# Reading a minibinder interface on a DUF4348 protein

The target is a DUF4348 domain-containing protein from Mucilaginibacter sp. PPCGB 2223: MMMACNGRHDKTVLSADKSFDAFFQLFKTDSVFQKSRIIFPLKVFTAGDEGESDTKTVTETRMKFIGLFIDKSEKGIVIKKMLSGNKTNIRFQIQDTGFEEEFTFIKINSKWYLSSVTDNSD

The starting design is a 94-residue minibinder: EEERREVRDAAAVLQELLDEVDEFERDLARGPFSPPARRYYARLVKAVHFRIRLADLFPDDDDEENEKAYERLRRRFRRRRDRAPAAFRAEDRR

Structure prediction before any mutation:
């Protein structure tokens, strides 16, 4: 059958931006949607050792699917969402390990986009 | 400028890190760790794997920088493995 796949044609994609949560659920699971909602070149900030910081960018051709496997049932994983108008920060922390990754999303023309990633891990 | 001569292929450093983490995970599964210690170390292993995945997702164009990133992850893994659980290890052995 040459029928179109489920990806971009269902009502879920058409209503993806009705809330950040609806957007984020699809962003986590649909690779084509995810890539369409990343601002390239993607800015990645990394805290270095001894107070250093590093900034790099990732082009669309080098970008791989961001598999966010964080399940709320996993013990010791803390997810904090900080929504403020047209900006949402999603912070993933793994308890007691010093791991912290922050994803910054911005809303442009009523659509959410990943604009940067920050590794604050110590 | 003196320590650049020791830079290795980033893929080699990544493989060494993965092997080290896998060996530790095997030790964790069969070692004499208390349940609280096992939970802590399981979280640490998960954090390291997640960091590795993020580093692989966001590679630098310069392979030397990628090697440095993996070495940083290895140092952080070893530091957390060796320092934070001292109280857990002491209790487990008594």
């Amino acid at each position: 059958m040459m029928m179109a796949c489920n990806g971009r044609h269902d009502k879920t994609v058409l209503s993806a931006d009705k809330s950040f949560d609806a957007f984020f659920q699809l962003f986590k699971t649909d690779s084509v949607f995810q890539k369409s909602r990343i601002i390239f070149p993607l800015k990645v900030f990394t805290a270095g050792d001894e107070g250093e910081s590093d900034t790099k960018t990732v082009t669309e051709t080098r970008m791989k699917f961001i598999g966010l496997f964080i399940d709320k049932s996993e013990k010791g994983i803390v997810i904090k969402k900080m929504l403020s108008g047209n900006k949402t920060n999603i912070r993933f922390q793994i308890q007691d390990t010093g791991f912290e990754e922050e994803f910054t999303f911005i809303k442009i023309n009523s659509k959410w986009y990943l604009s940067s990633v920050t590794d604050n891990s110590d | 400028e003196e320590e650049r001569r020791e830079v290795r292929d980033a893929a080699a450093v990544l493989q060494e890190l993965l092997d080290e983490v896998d060996e530790f995970e095997r030790d964790l599964a069969r070692g004499p760790f208390s349940p609280p210690a096992r939970r802590y170390y399981a979280r640490l292993v998960k954090a390291v794997h997640f960091r590795i995945r993020l580093a692989d997702l966001f590679p630098d164009d310069d392979d030397e920088e990628n090697e440095k990133a993996y070495e940083r992850l290895r140092r952080r893994f070893r530091r957390r493995r060796d320092r934070a659980p001292a109280a857990f290890r002491a209790e487990d052995r008594r």

The site combines nonpolar target residues, including Val44, Met63, Ile66, Ile94 and Phe99, with charged ones such as Asp49, Lys64 and Asp122. The binder meets it with helix 2, helix 3 and the loop between them. All structures and outcomes here come from computation, so they are plausible but untested predictions.

Each mutant carries edits to the binder and is compared with the parent, the best design so far.

## The helices and their connecting loop

Which describes p.Arg51Gln with p.Arg80Phe: stronger binder, weaker binder or no change?

Prediction: No real change, so the parent stays. Gln51 still lies against target Phe99 and adds hydrogen bonds to Glu101 and Ser121. Phe80 rests on target Thr97 and Gly98 but loses arginine's hydrogen bond to Thr97 and salt bridge to Asp122. Gains and losses may cancel.

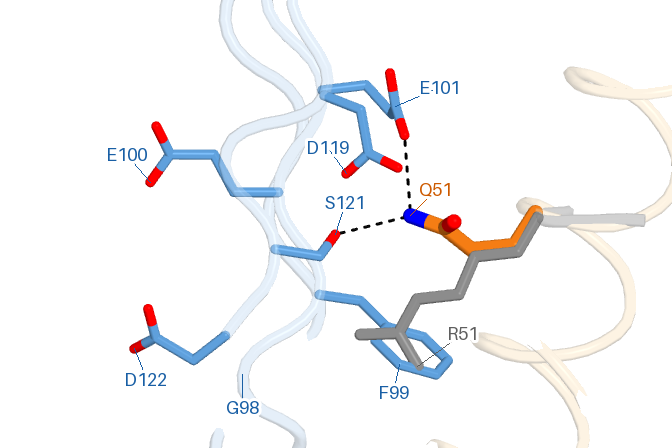
Edit p.Arg51Gln near target Phe99, Glu101 and Ser121, with the old side chain gray, the new one orange and target residues blue. Only one of the repeated predictions is pictured each time, with dashes for its possible hydrogen bonds; the text follows the consensus of the predictions, so the two can differ.

Is the p.Pro59Glu mutant worse at binding than the parent?

Prediction: No, it is better, and becomes the parent. Pro59, in the loop, only grazes the target, whereas Glu59 forms a salt bridge with target Lys64. Pairing opposite charges probably helps, as may new salt bridges from binder Arg53 and Arg79.

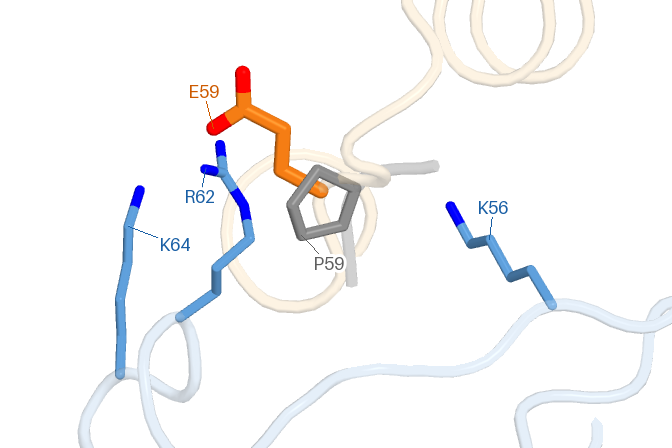
Edit p.Pro59Glu with target Lys56, Arg62 and Lys64.

Could p.Lys46Tyr with p.Arg76His give a tighter hold?

Prediction: No, the hold stays similar, and neither edit is kept. Tyr46 trades a salt bridge with target Glu74 for contact with Ile77 and Ile94. His76 gives up arginine's salt bridges to target Asp49 and Asp119. Better nonpolar packing may offset the lost charge pairs.

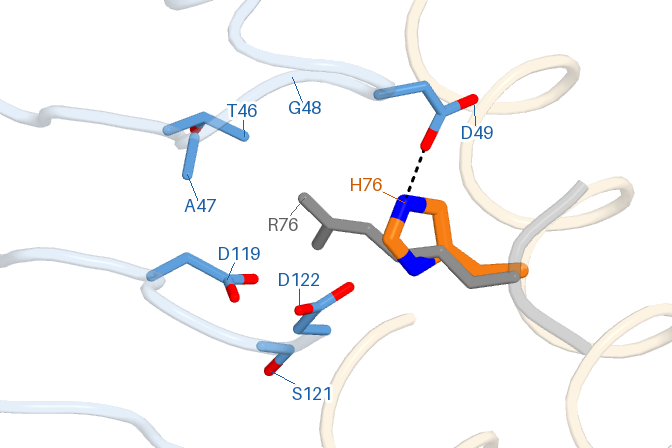
Edit p.Arg76His with target Asp49, Asp119, Ser121 and Asp122.

Is p.Phe58Arg with p.Asp60Glu expected to bind more strongly?

Prediction: No, far more weakly, and the model cannot place it reliably. In the parent, Phe58 nestles among target Val44, Val58, Met63 and Val117, while Asp60 makes little contact. A charge in that greasy pocket is the likelier culprit, though neither edit is tried alone.

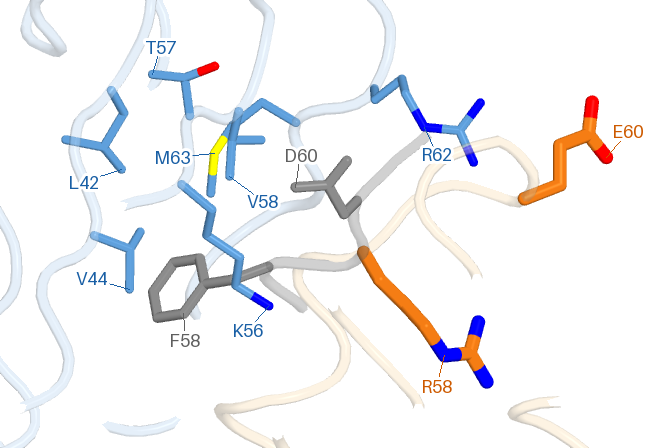
Edits p.Phe58Arg and p.Asp60Glu overlaid on the parent's pose, with target Val44, Val58, Arg62 and Met63.

Where does p.Arg80Asn fall: stronger, weaker or unchanged?

Prediction: Weaker, so it is dropped. Arg80, on helix 3, reaches target Thr97 and pairs with Asp122. The shorter Asn80 only hydrogen-bonds to the Asp122 backbone. Since Phe80 touches Thr97 and is tolerated in its mutant, reach may matter more than charge.

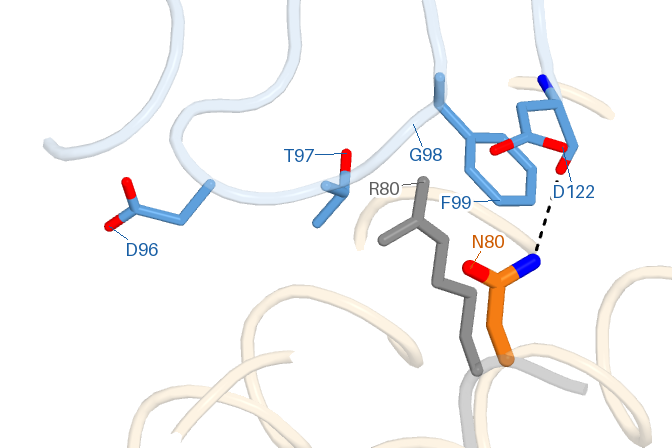
Edit p.Arg80Asn with target Thr97 and Asp122.

Does p.Leu54Ala with p.Arg76Val bind worse than the parent?

Prediction: Yes, far worse, with no dependable bound structure. Alanine is probably too small to replace Leu54 against target Leu68 and Glu101, and valine cannot make Arg76's polar contacts. The earlier His76 mutant also lacks those salt bridges, so their loss alone is an unlikely explanation.

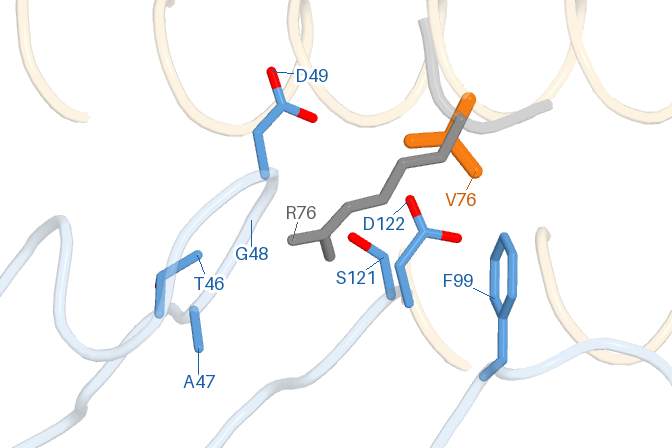
Edit p.Arg76Val with target Ala47, Asp49, Ser121 and Asp122.

## Along helix 2 and its neighbors

Could p.Ala47Lys with p.Leu57His tighten the hold?

Prediction: No, it is far looser, and the binding arrangement is uncertain. Ala47 sits against target Ile94, Thr97 and Phe99, where lysine may not fit. Leu57 leans on target Lys64 and Ile66, which may suit polar histidine poorly. Either edit could be responsible.

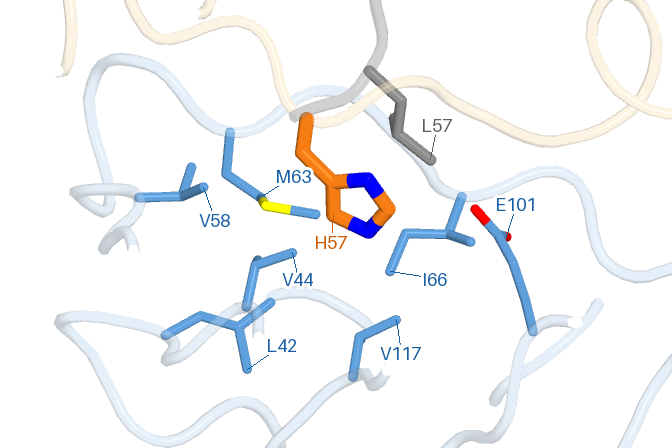
Edit p.Leu57His with target Val58, Met63 and Ile66.

Is p.Leu57Met with p.Asp61Met predicted to bind more strongly?

Prediction: No, more weakly, and the parent stays. Met57 keeps target Ile66 but exchanges Lys64 for Met63. Met61 touches target Lys56 in place of aspartate's salt bridge with Arg62. Binder Asp56 and Arg53 also lose salt bridges, so poorer charge pairing may be the cost.

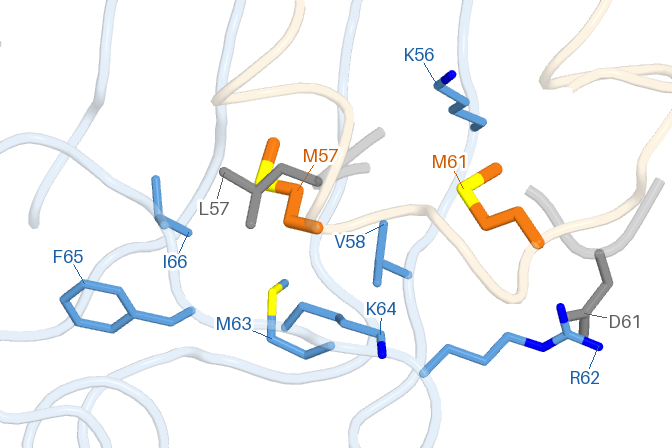
Edits p.Leu57Met and p.Asp61Met with target Lys56, Arg62, Met63 and Ile66.

Is p.Phe50Leu with p.Leu54Ile a stronger binder, a weaker one or no different?

Prediction: Stronger, and both edits carry forward. Phe50 touches target Leu68, Phe92 and Ile94, whereas Leu50 turns to Phe99. Ile54 keeps leucine's contacts with target Leu68 and Glu101 and adds Phe99. Together, these aliphatic side chains may fit that aromatic ring better.

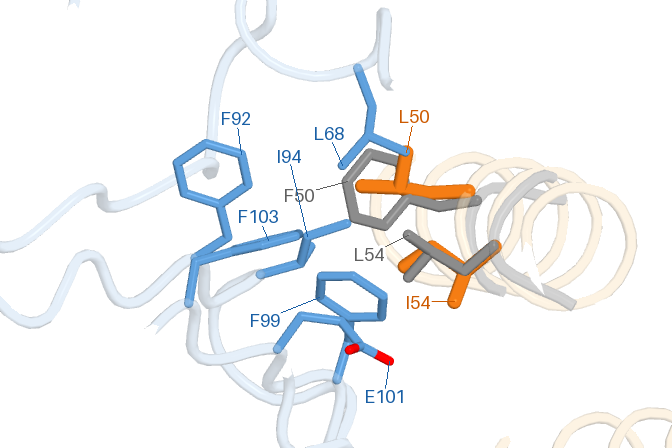
Edits p.Phe50Leu and p.Leu54Ile with target Leu68, Ile94, Phe99 and Glu101.

Is p.Lys46Asn with p.Leu57Ala a worse binder than this parent?

Prediction: Yes, it is worse, and is set aside. Asn46 loses the salt bridge to target Glu74 and only brushes Ile94. Ala57 keeps target Ile66 and makes a backbone hydrogen bond with Lys64, but no longer reaches Met63. Both shorter side chains probably cover too little surface.

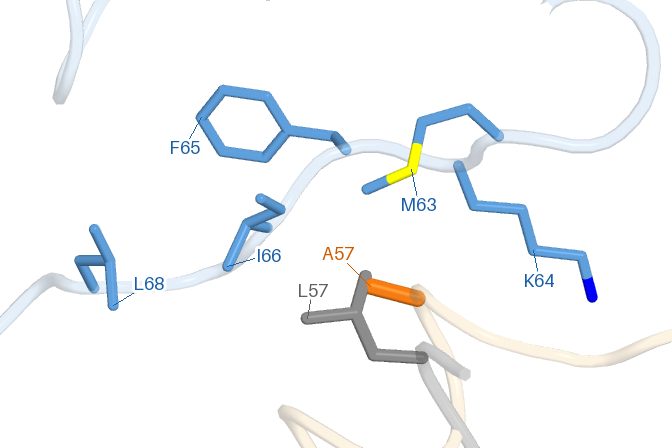
Edit p.Leu57Ala with target Met63, Lys64 and Ile66.

Could p.Ile54Tyr with p.Glu59Pro make the grip firmer?

Prediction: No, it loosens, so the parent stands. Tyr54 retains isoleucine's partners and adds target Phe103, but Pro59 removes the salt bridge to target Lys64. Undoing the earlier loop gain could explain the decline, leaving tyrosine's own effect unclear.

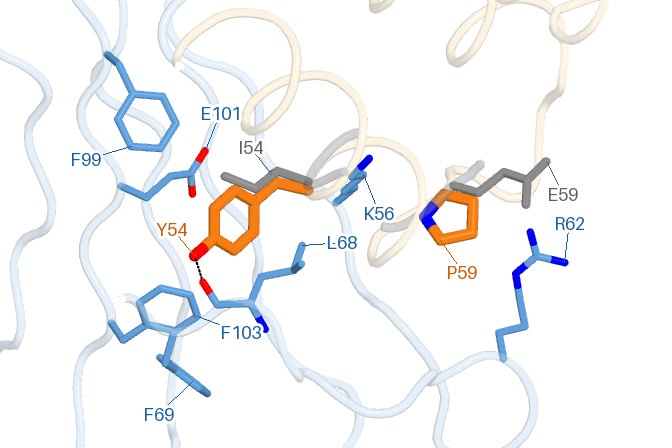
Edits p.Ile54Tyr and p.Glu59Pro with target Arg62, Leu68, Phe99 and Phe103.

Should p.Ala47Val with p.Asp56Tyr bind more strongly?

Prediction: No, it appears weaker, and is discarded. Val47 extends alanine's contact with target Thr97 to Ile94 and Phe99, yet binder Tyr40 and Arg43 lose contacts nearby, perhaps through crowding. Tyr56 keeps the backbone hydrogen bond to target Lys64 but cannot replace aspartate's salt bridge.

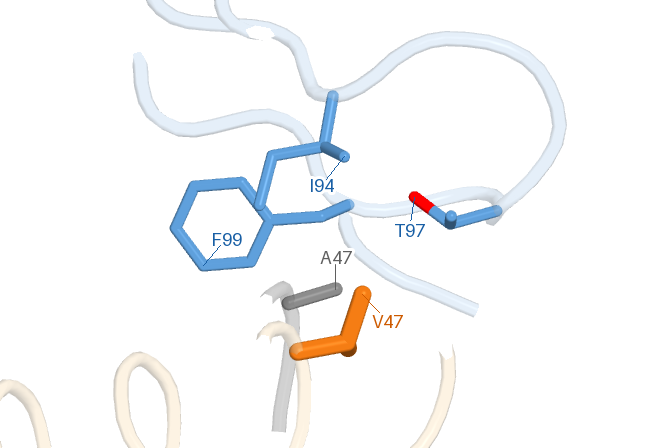
Edit p.Ala47Val with target Ile94, Thr97 and Phe99.

## The margins of the interface

Which fits p.Lys46Leu with p.Asp61Glu: stronger, weaker or unchanged?

Prediction: Stronger, making this the parent. Leu46 abandons the salt bridge to target Glu74 and settles against Gly76, Ile77 and Ile94. Glu61 still touches target Arg62, without aspartate's salt bridge. Nonpolar packing at position 46 may drive the gain, though binder Arg51 also finds a salt bridge with target Glu101.

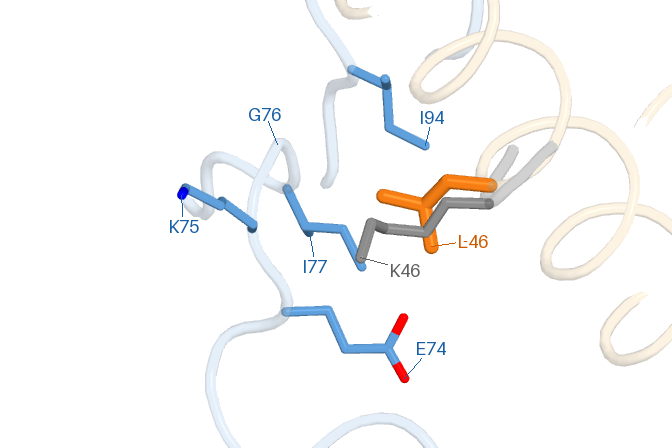
Edit p.Lys46Leu with target Glu74, Gly76, Ile77 and Ile94.

Is p.Leu57Val with p.Arg72Tyr worse at binding?

Prediction: Yes, far worse, and it is dropped. Val57 keeps target Ile66 but loses Lys64, while Tyr72 finds no stable replacement for arginine's contact with target Asp49. The binder shifts, and its Arg51 loses salt bridges, suggesting that one or both original residues help seat it.

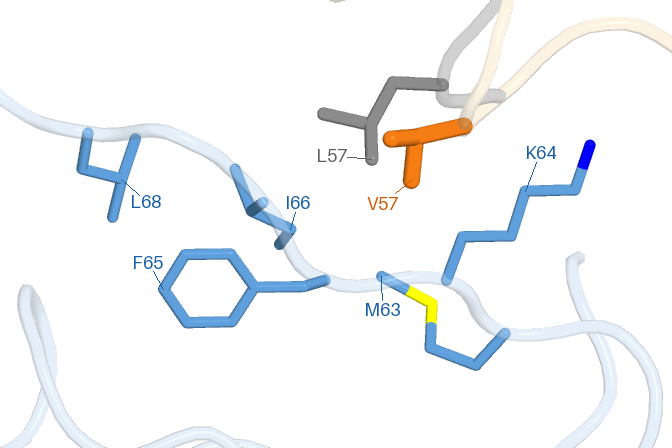
Edit p.Leu57Val with target Met63, Lys64 and Ile66.

Could p.Leu46Val with p.Arg80Lys hold the target more tightly?

Prediction: No, the hold is similar, and the parent remains. Val46 keeps target Ile77, exchanging Gly76 and Ile94 for Glu74. Lys80 preserves the hydrogen bond to target Thr97 and the salt bridge to Asp122. Each edit seems to conserve enough of the original chemistry.

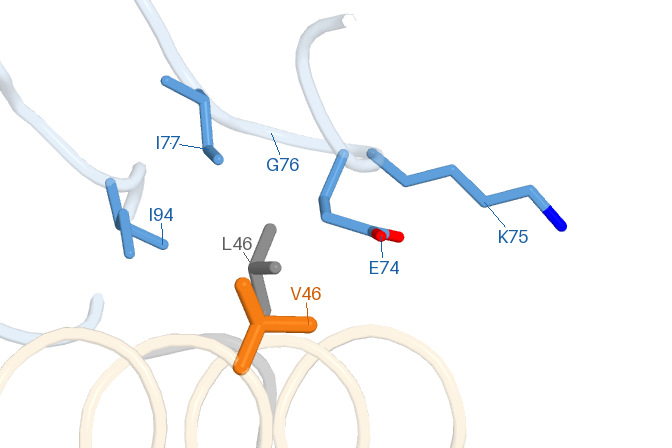
Edit p.Leu46Val with target Glu74, Ile77 and Ile94.

Is p.Tyr40Asn with p.Ala47Asn expected to bind more strongly?

Prediction: No, far more weakly, with no convincing placement on the target. In the parent, Tyr40 covers target Asp96 and Ala47 meets Thr97. Asparagine removes the aromatic ring at one position and adds polar bulk at the other, and either change could unseat helix 2.

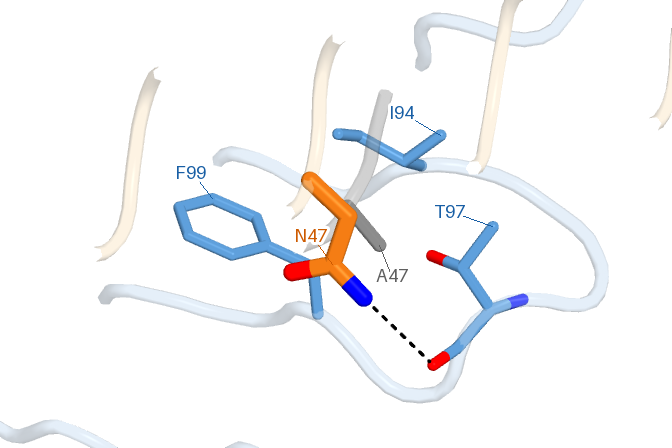
Edit p.Ala47Asn with target Ile94, Thr97 and Phe99.

Does p.Leu44Ile with p.Arg51Ser make a stronger binder, a weaker one or no difference?

Prediction: A stronger one, and both edits are kept. Ile44 only skims target Thr97, which leucine rests against. Ser51 hardly reaches target Phe99 and sheds arginine's salt bridges to Glu101 and Asp119. Binder Arg72 gains contact with target Thr46, but the contacts do not explain the improvement.

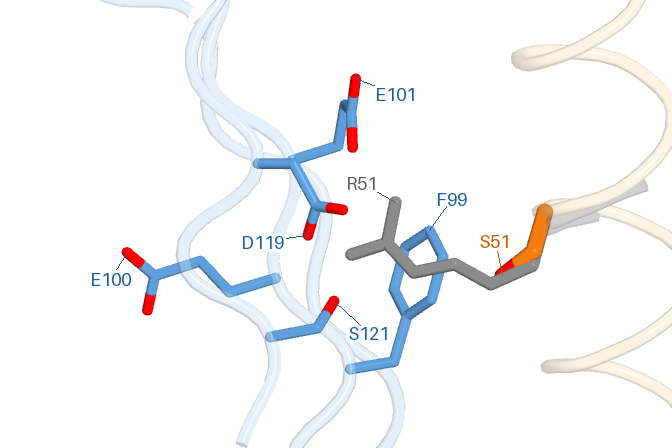
Edit p.Arg51Ser with target Phe99, Glu101 and Asp119.

## What the target wants

That last mutant is the best overall, with a confidently modelled interface and far better predicted binding than the start. It carries p.Leu44Ile, p.Lys46Leu, p.Phe50Leu, p.Arg51Ser, p.Leu54Ile, p.Pro59Glu and p.Asp61Glu.

Its sequence is: EEERREVRDAAAVLQELLDEVDEFERDLARGPFSPPARRYYARIVLAVHLSIRIADLFEDEDDEENEKAYERLRRRFRRRRDRAPAAFRAEDRR

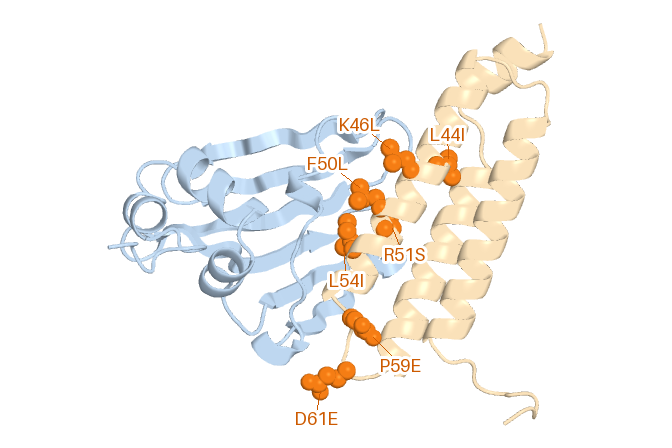
The final complex, with the target pale blue, the binder pale orange and side chains that differ from the start as orange spheres.

The predictions favor a nonpolar face on binder helix 2: Phe58 in the target's Val44 and Met63 pocket, Leu57 against Ile66, Ile54 against Leu68, Leu50 against Phe99, and leucine or valine at 46 beside Ile77. They also favor a small Ala47, while position 51 needs no long side chain.

Around that face, they favor acidic Asp56 and Glu59 beside target Lys64, and basic helix 3 residues facing the target's aspartates, with enough reach at position 80 to meet Thr97.

They disfavor proline at 59 and asparagine at 80. Enlarging 47, shrinking 54, replacing Leu57 and charging 58 also look risky, although those edits are seen only in pairs.